Antibody Fv variants against the hydrogenase chaperone HypC/HupF

The target is HypC/HupF, a small bacterial chaperone involved in hydrogenase assembly.

Target sequence: MCLAIPAKLIRVDEQMGTVDVDGIRRDVSLLLLQDAKIGDYLIVHAGFAIHSVDEAEALASLQLLRQMAALPEAQKP

Starting heavy and light chains: VH: QVQLVQSGAEVKKPGSSVKVSCKASGYTSTDQVISWVRQAPGQGLEYLGIIAIEYDKAYYNEKFKGRVTITADKSTSTAYMELSSLRSEDTAVYYCAREGPYDLFMLDYMEVWGQGTMVTVSS VL: DVVMTQSPLSLPVTLGQPASISCRSSQSVQFSEGNNDLYWFQQRPGQSPRRLIYEASNRSSGVPDRFSGSGSGTDFTLKISRVEAEDVGVYYCMQKKHSPLTFGQGTKLEIK

This is the structural model for those sequences.
């Protein structure tokens, strides 16, 4: 499954950061998005933050992903 | 399954440039992050840079700033590394590698390496 | 640049015996509690490198459980509990905490 999941940046230390999606935390590389700031919603790909999205778009995307997770497996993309 | 196939070996003269290709096959969609690493004969590994093919975003090791250019062609899922102003100490095997299991949620991604491209710089 | 120093550089080992490789970084590679951005790679003769360990202690998919990584901060260890013939090769540590990403100089493991 290859979905763009927006994740909130909650910690930055040089070229590393921690993102949060509904309490699930993961460390990511900021090498490709070095201007990222705490509070930004980021699109993460292969462990790298690629770009930020505005908060409204991020929340809408997360709502869609939650709806898809509630569907039977055969109906997921 | 994803494979990374690199272009063939090259022999170059000092002062010239070389461009190595790295084509991803098997999965041509949008999630390839390709790293470039080199290894001089009998020596260790040295990092050159990375590129996210879909977004055409690259990062370079400052040691090579001005000499290395990393680019991508997303229509062919191919990454390129060009090294200019070649010197004899640039003689090395150049590897591309797909970054793996750093994806958020640890989806079933796997690290994959190309076969390597020998670049020989001699007068 | 962060210097990664491996010890020993040459490691002859008897088949079936344990092996241990040290890696020290010139700066801490710890990002967060329990997360050290330190990796171990194996390069068998004539082959491309392959990642063995990510984030100091997690085995990559397909890596036998005789390989283990440990350590934090600046001091890290790769252990092989029982060396097998296929373990011959050069082992590298690498850090991703600091730019640029840097590798250790390598440890050549060979059967004596």
């Amino acid at each position: 499954m290859c979905l763009a999941i927006p994740a909130k940046l909650i910690r930055v230390d040089e070229q590393m950061g921690t993102v949060d999606v509904d309490g699930i935390r993961r460390d990511v590389s900021l090498l490709l998005l070095q201007d990222a700031k705490i509070g930004d919603y980021l699109i993460v790909h292969a462990g790298f933050a690629i770009h930020s999205v505005d908060e409204a778009e991020a929340l809408a995307s997360l709502q869609l992903l939650r709806q898809m997770a509630a569907l039977p497996e055969a109906q997921k993309p | 399954q994803v494979q990374l196939v690199q272009s063939g070996a090259e022999v170059k003269k000092p002062g010239s440039s070389v461009k190595v290709s790295c084509k991803a096959s098997g999965y041509t969609s949008t999630d390839q992050v390709i790293s470039w690493v080199r290894q001089a004969p009998g020596q260790g590994l040295e990092y050159l840079g990375i590129i996210a093919i879909e977004y055409d975003k690259a990062y370079y090791n400052e040691k090579f700033k001005g000499r290395v250019t990393i680019t991508a062609d997303k229509s062919t899922s191919t990454a390129y590394m060009e090294l200019s102003s070649l010197r004899s100490e640039d003689t090395a095997v150049y590897y591309c590698a797909r970054e793996g299991p750093y994806d958020l949620f640890m989806l079933d991604y796997m690290e994959v390496w190309g076969q390597g491209t020998m670049v020989t710089v001699s007068s | 640049d962060v210097v990664m120093t491996q010890s020993p550089l040459s490691l002859p080992v008897t088949l079936g015996q344990p092996a241990s490789i040290s890696c020290r970084s010139s700066q801490s590679v710890q990002f967060s509690e329990g997360n050290n951005d330190l990796y171990w790679f194996q390069q068998r003769p004539g082959q491309s490198p392959r990642r063995l360990i990510y984030e100091a202690s997690n085995r990559s998919s397909g890596v036998p459980d005789r390989f283990s990584g440990s350590g934090s901060g600046t001091d890290f260890t790769l252990k092989i509990s029982r060396v097998e013939a296929e373990d011959v090769g050069v082992y590298y540590c690498m850090q991703k905490k600091h730019s640029p990403l840097t590798f250790g100089q390598g440890t050549k493991l060979e059967i004596k």

The site spans strands and loops of the target. The light chain meets a largely polar patch around Arg11, Asp13, Met16 and Asp27, while the heavy chain covers Leu31, Leu32 and the stretch from His45 to Ile50. Numbering is sequential along each chain and follows no antibody scheme. All structures and binding changes here are computed predictions, with nothing measured at the bench.

The first variant is heavy Y59V, at a CDR-H2 tyrosine that rests on target Leu31. The modelled interaction is essentially unchanged, and the start remains the working design. Valine touches both Leu31 and Leu32, so the ring appears dispensable.

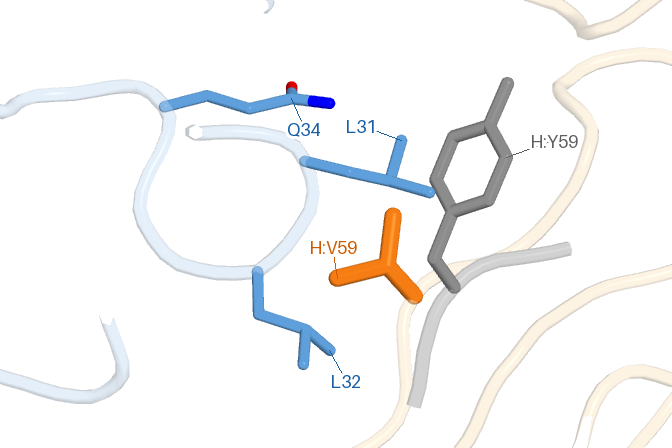
Heavy Y59V, with the old side chain gray, the new one orange, and target Leu31, Leu32 and Gln34 blue. Throughout, dashed lines are the polar contacts of just the one model drawn; only those that persist from model to model count as bonds in the text.

Heavy K57W comes with light N35R. The lysine hydrogen-bonds to the backbone of target Ile50, and the asparagine to target Asp27. The pair underperforms in silico. No reliable binding geometry emerges, so disruption of those bonds is only a possible cause.

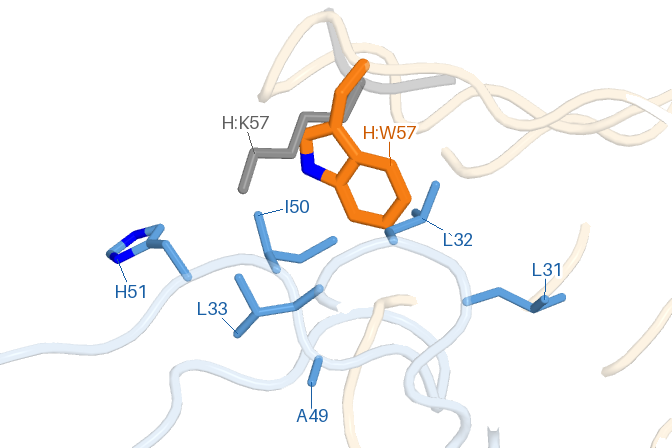
Heavy K57W, laid onto the earlier design's pose, near target Leu32, Ile50 and His51.

Heavy D31R and E99L replace two acids, the first touching target His45 and bonding to it through the backbone, the second lying against target Phe48. The modelled interaction gets weaker. The complex is too uncertain to read, and neither mutation can be singled out.

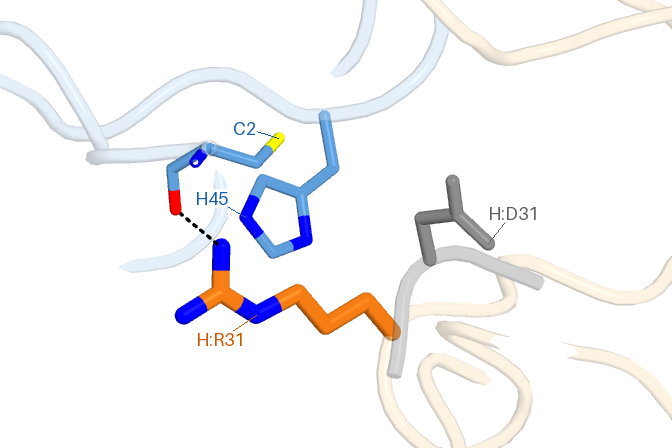
Heavy D31R beside target Cys2 and His45.

Heavy D31N changes the same His45 contact, while light D37Y replaces a CDR-L1 aspartate next to target Met16. This variant outperforms the start in silico and becomes the working design. Heavy Asn31 stays on His45 without the backbone bond. Light Tyr37 keeps Met16 and also packs against and hydrogen-bonds to target Asp27. A neutral donor plausibly suits that acidic neighbour better than another carboxylate.

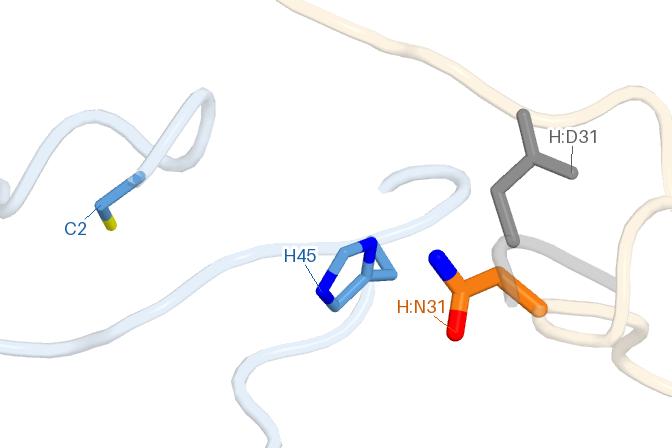
Heavy D31N beside target Cys2 and His45.

Heavy Y55K and light F31S remove two rings. The tyrosine contacts target Ile50 and His51, and the phenylalanine lies across target Arg11, Asp13, Met16, Gly17 and Asp27. The result is a weaker modelled interaction. Lysine retains only His51, and serine trades the broad packing for a hydrogen bond to Asp27. Lost surface at either position could be responsible.

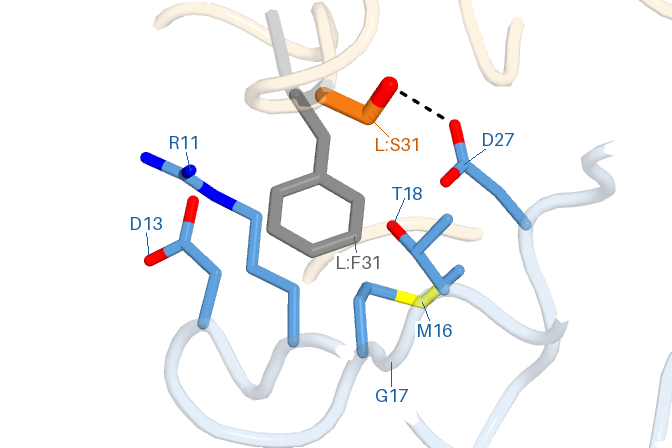
Light F31S among target Arg11, Asp13, Met16 and Asp27.

Heavy N31D restores the aspartate where asparagine touches target His45. Performance in silico is level, and the working design keeps asparagine. The backbone bond to His45 returns without evident benefit, which points to light D37Y as the source of the earlier gain.

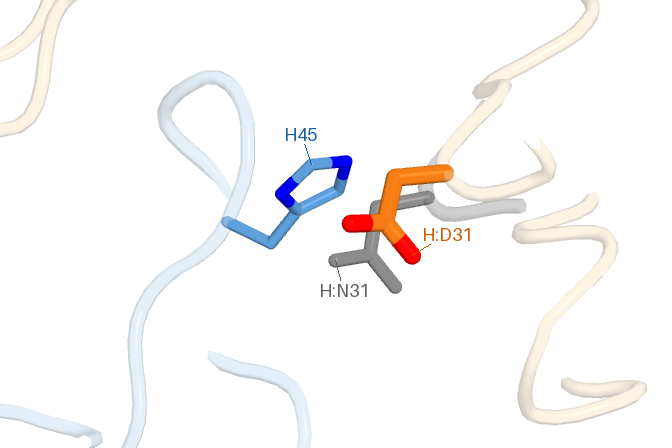
Heavy N31D next to target His45.

Heavy N31L and Y55L put leucines at the contact with target His45 and the one with Ile50 and His51. The variant underperforms in silico. Heavy Leu31 keeps His45 and reaches Ile50, but heavy Leu55 loses His51, and light Ser32 drops its bond to target Asp27. These mixed changes give no clear cause.

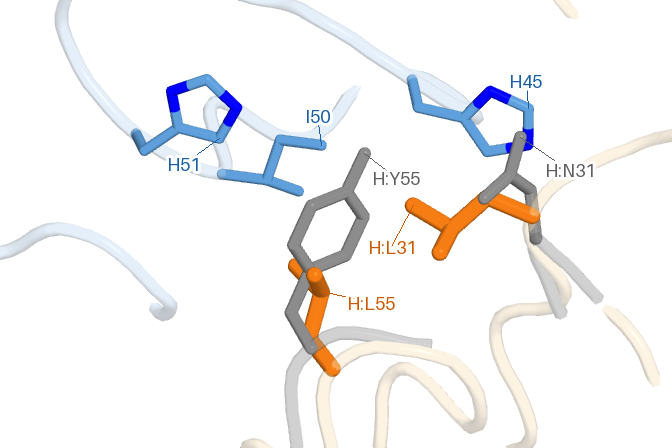
Heavy N31L and Y55L with target His45, Ile50 and His51.

In CDR-H3, heavy E99D shortens the glutamate on target Phe48, and Y102V replaces a tyrosine on target Ala46 and Gly47. The modelled interaction holds steady, and neither is kept. Both residues largely withdraw from the target, while heavy Pro101 picks up Gly47 and heavy Leu104 meets target Val44, perhaps compensating.

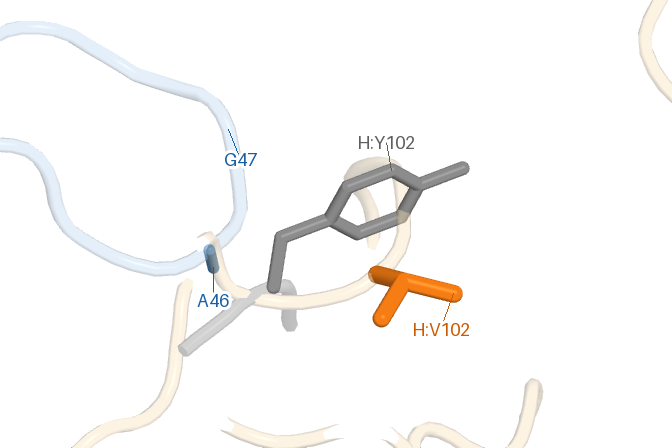
Heavy Y102V near target Ala46 and Gly47.

Light Y37A removes the ring that touches target Met16 and bonds to Asp27. The modelled interaction weakens. Alanine makes no lasting contact, supporting the idea that this position needs tyrosine's reach, its hydroxyl, or both.

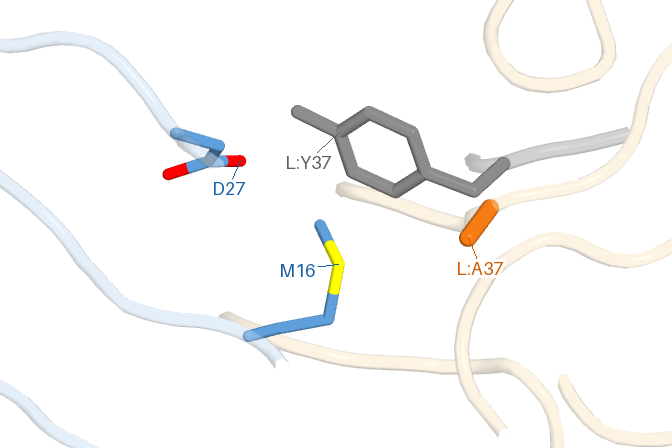
Light Y37A with target Met16 and Asp27.

Heavy P101I alters a proline with no stable target contact, and light F31H alters the ring spanning target Arg11, Asp13, Met16, Gly17 and Asp27. Together they underperform in silico. Isoleucine stays unengaged and histidine holds only Asp13 and Met16, although heavy Leu104 gains backbone bonds to target Ala46 and Gly47. As with serine, reduced packing at light position 31 is a likely contributor, but it is not isolated.

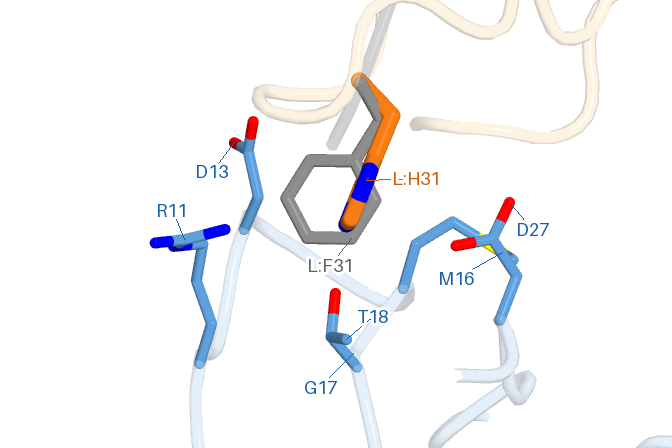
Light F31H among target Arg11, Asp13, Met16 and Asp27.

Heavy I50D and Y59M change residues that sit against target Phe48 and Leu31, respectively. The modelled interaction gets much weaker, and the Fv cannot be placed with confidence. Since position 59 tolerates valine, a charge against Phe48 is the likelier problem, though methionine may contribute.

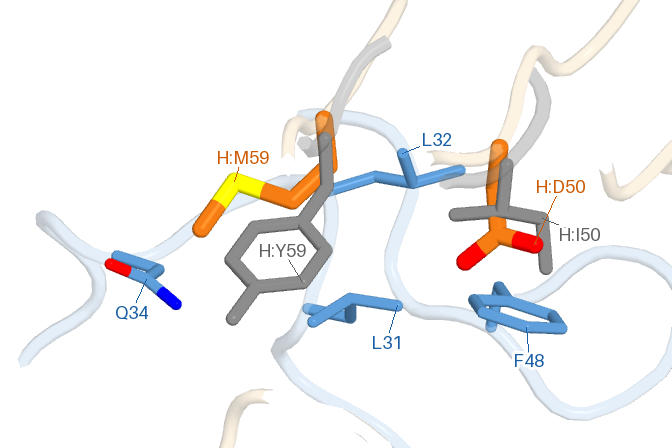
Heavy I50D and Y59M near target Leu31, Leu32 and Phe48.

Heavy P101G swaps the CDR-H3 proline, which has no consistent target partner, for glycine. It outperforms the working design in silico and is carried forward. Glycine only grazes target Ala46, but heavy Leu104 forms backbone-to-backbone bonds with Ala46 and Gly47, and heavy Lys57 settles against target Ile50. Removing proline may free the loop to fit. The same bonds appear with isoleucine, where the accompanying light F31H may mask a benefit.

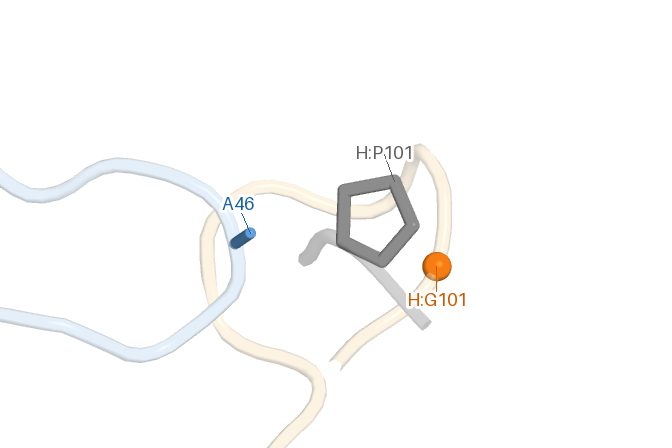
Heavy P101G beside target Ala46.

Light S32D replaces a serine that touches target Arg11 and hydrogen-bonds to Thr18 and Asp27. The outcome in silico is about the same, so serine stays. Aspartate makes a salt bridge with Arg11 but gives up the serine's bonds, apparently an even trade.

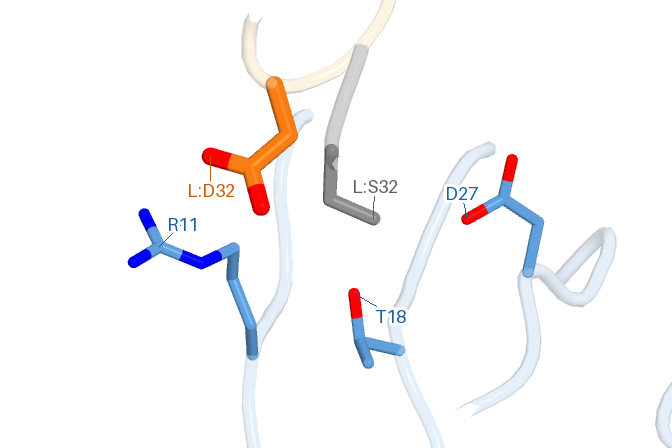
Light S32D with target Arg11, Thr18 and Asp27.

Heavy K57A trims the lysine bonded to the backbone of target Ile50, and heavy L107I reshapes a leucine lying on target Asp27, Val28, Ser29 and Gly47. The modelled interaction gets weaker. Alanine merely brushes target Leu32, and isoleucine keeps only Gly47. Either the missing bond or the poorer fit could explain it.

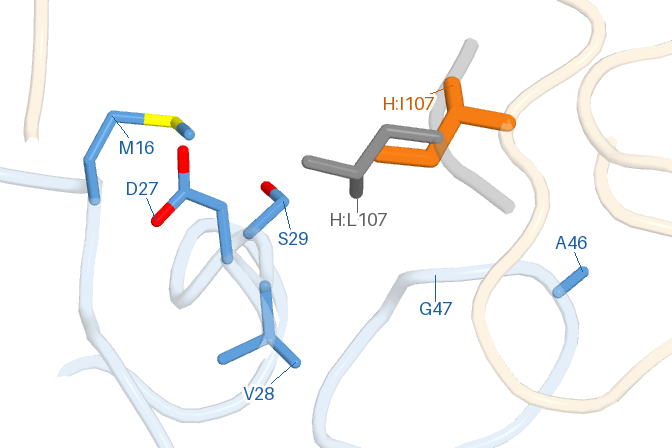
Heavy L107I near target Asp27, Val28, Ser29 and Gly47.

Heavy M106W enlarges a methionine that only skims target Ala46 and Gly47. Little changes in silico, and the mutation is dropped. Tryptophan is just as peripheral, so its bulk seems to go unused.

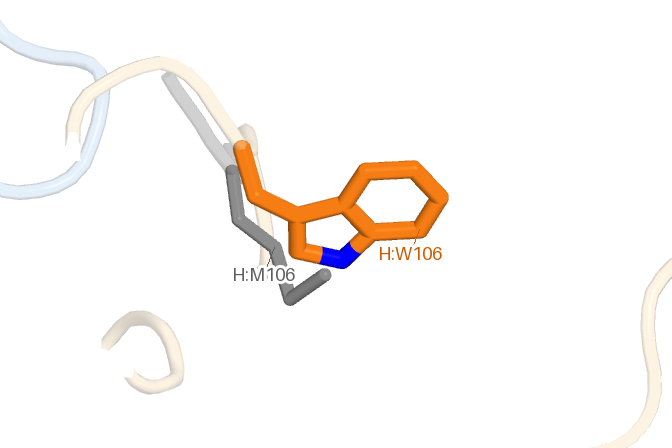
Heavy M106W, with no target residue close enough to draw.

Heavy A58T and M106T place threonines at marginal contacts, the first by target Leu32 and the second by Ala46 and Gly47. The modelled interaction gets stronger, and both join the working design. The threonines remain marginal, but heavy Asp103 gains a backbone bond with Ala46, and heavy Lys57 shifts its packing from target Ile50 to Leu32. Some light-chain packing is lost. The effect is probably indirect and cannot be assigned to either mutation.

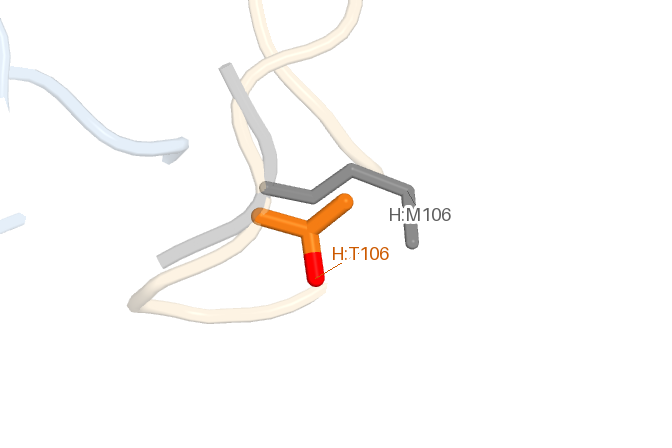
Heavy M106T, with no target residue close enough to draw.

Heavy V33K changes a valine on target Phe48, and heavy Y55V a tyrosine now on target His45 and Ile50. The variant roughly ties in silico and is set aside. Lysine keeps Phe48 and bonds to the His45 backbone, while valine keeps only Ile50. Heavy Glu54 also bonds to His45, so polar gains may offset the lost ring.

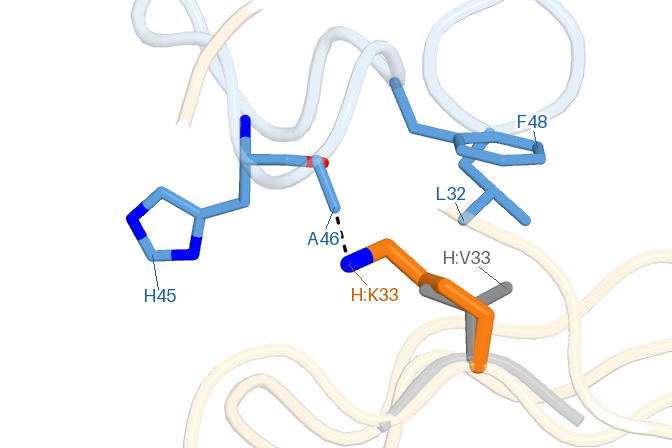
Heavy V33K with target Leu32, His45, Ala46 and Phe48.

Heavy S29F and G100F enlarge two small residues in glancing contact with the target, the serine at His45 and the glycine at Ala46 and Phe48. The pair underperforms by a wide margin in silico. Neither ring finds a steady partner, heavy Glu99 leaves Phe48, and heavy Asp103 loses its bond to Ala46. Distortion of CDR-H3 is plausible, though the two mutations are not separated.

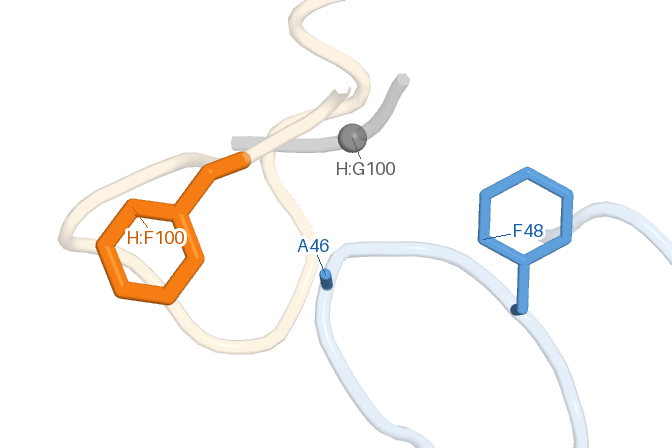
Heavy G100F near target Ala46 and Phe48.

The best design overall carries heavy D31N, A58T, P101G and M106T with light D37Y. It far outperforms the start in silico, and its interface is predicted with moderate confidence.

Final sequences: VH: QVQLVQSGAEVKKPGSSVKVSCKASGYTSTNQVISWVRQAPGQGLEYLGIIAIEYDKTYYNEKFKGRVTITADKSTSTAYMELSSLRSEDTAVYYCAREGGYDLFTLDYMEVWGQGTMVTVSS VL: DVVMTQSPLSLPVTLGQPASISCRSSQSVQFSEGNNYLYWFQQRPGQSPRRLIYEASNRSSGVPDRFSGSGSGTDFTLKISRVEAEDVGVYYCMQKKHSPLTFGQGTKLEIK

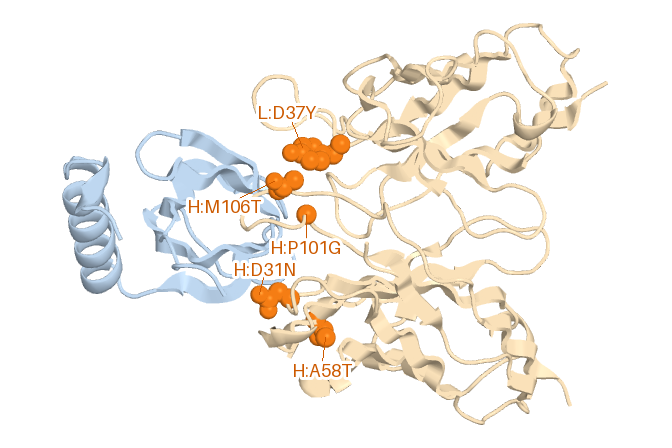
The final complex, with the target pale blue, the binder pale orange, and side chains that differ from the start as orange spheres.

On the light chain, the predictions favor aromatic coverage of target Met16 and Asp27, with phenylalanine at position 31 and tyrosine at 37, the latter being the better established. Light Ser32, Asn35 and Tyr37 offer neutral hydrogen-bond donors to Asp27, and light Lys97 pairs with target Asp13.

On the heavy chain, they favor glycine at 101 in a CDR-H3 whose backbone bonds to target Ala46 and Gly47, along with the threonine pair at 58 and 106. Hydrophobic heavy Ile50 covers target Phe48, heavy Phe105 and Leu107 supply broad packing, and the long donor of heavy Lys57 reaches the backbone of target Ile50. Support for these last residues comes only from contacts or paired mutations. Heavy position 31 accepts asparagine or aspartate, and 59 accepts tyrosine or valine.

The predictions argue against shrinking the light-chain aromatics and, with the uncertainty of paired mutations, against an acid at heavy 50, bulk at heavy 29 and 100, or replacing heavy Lys57 and Leu107.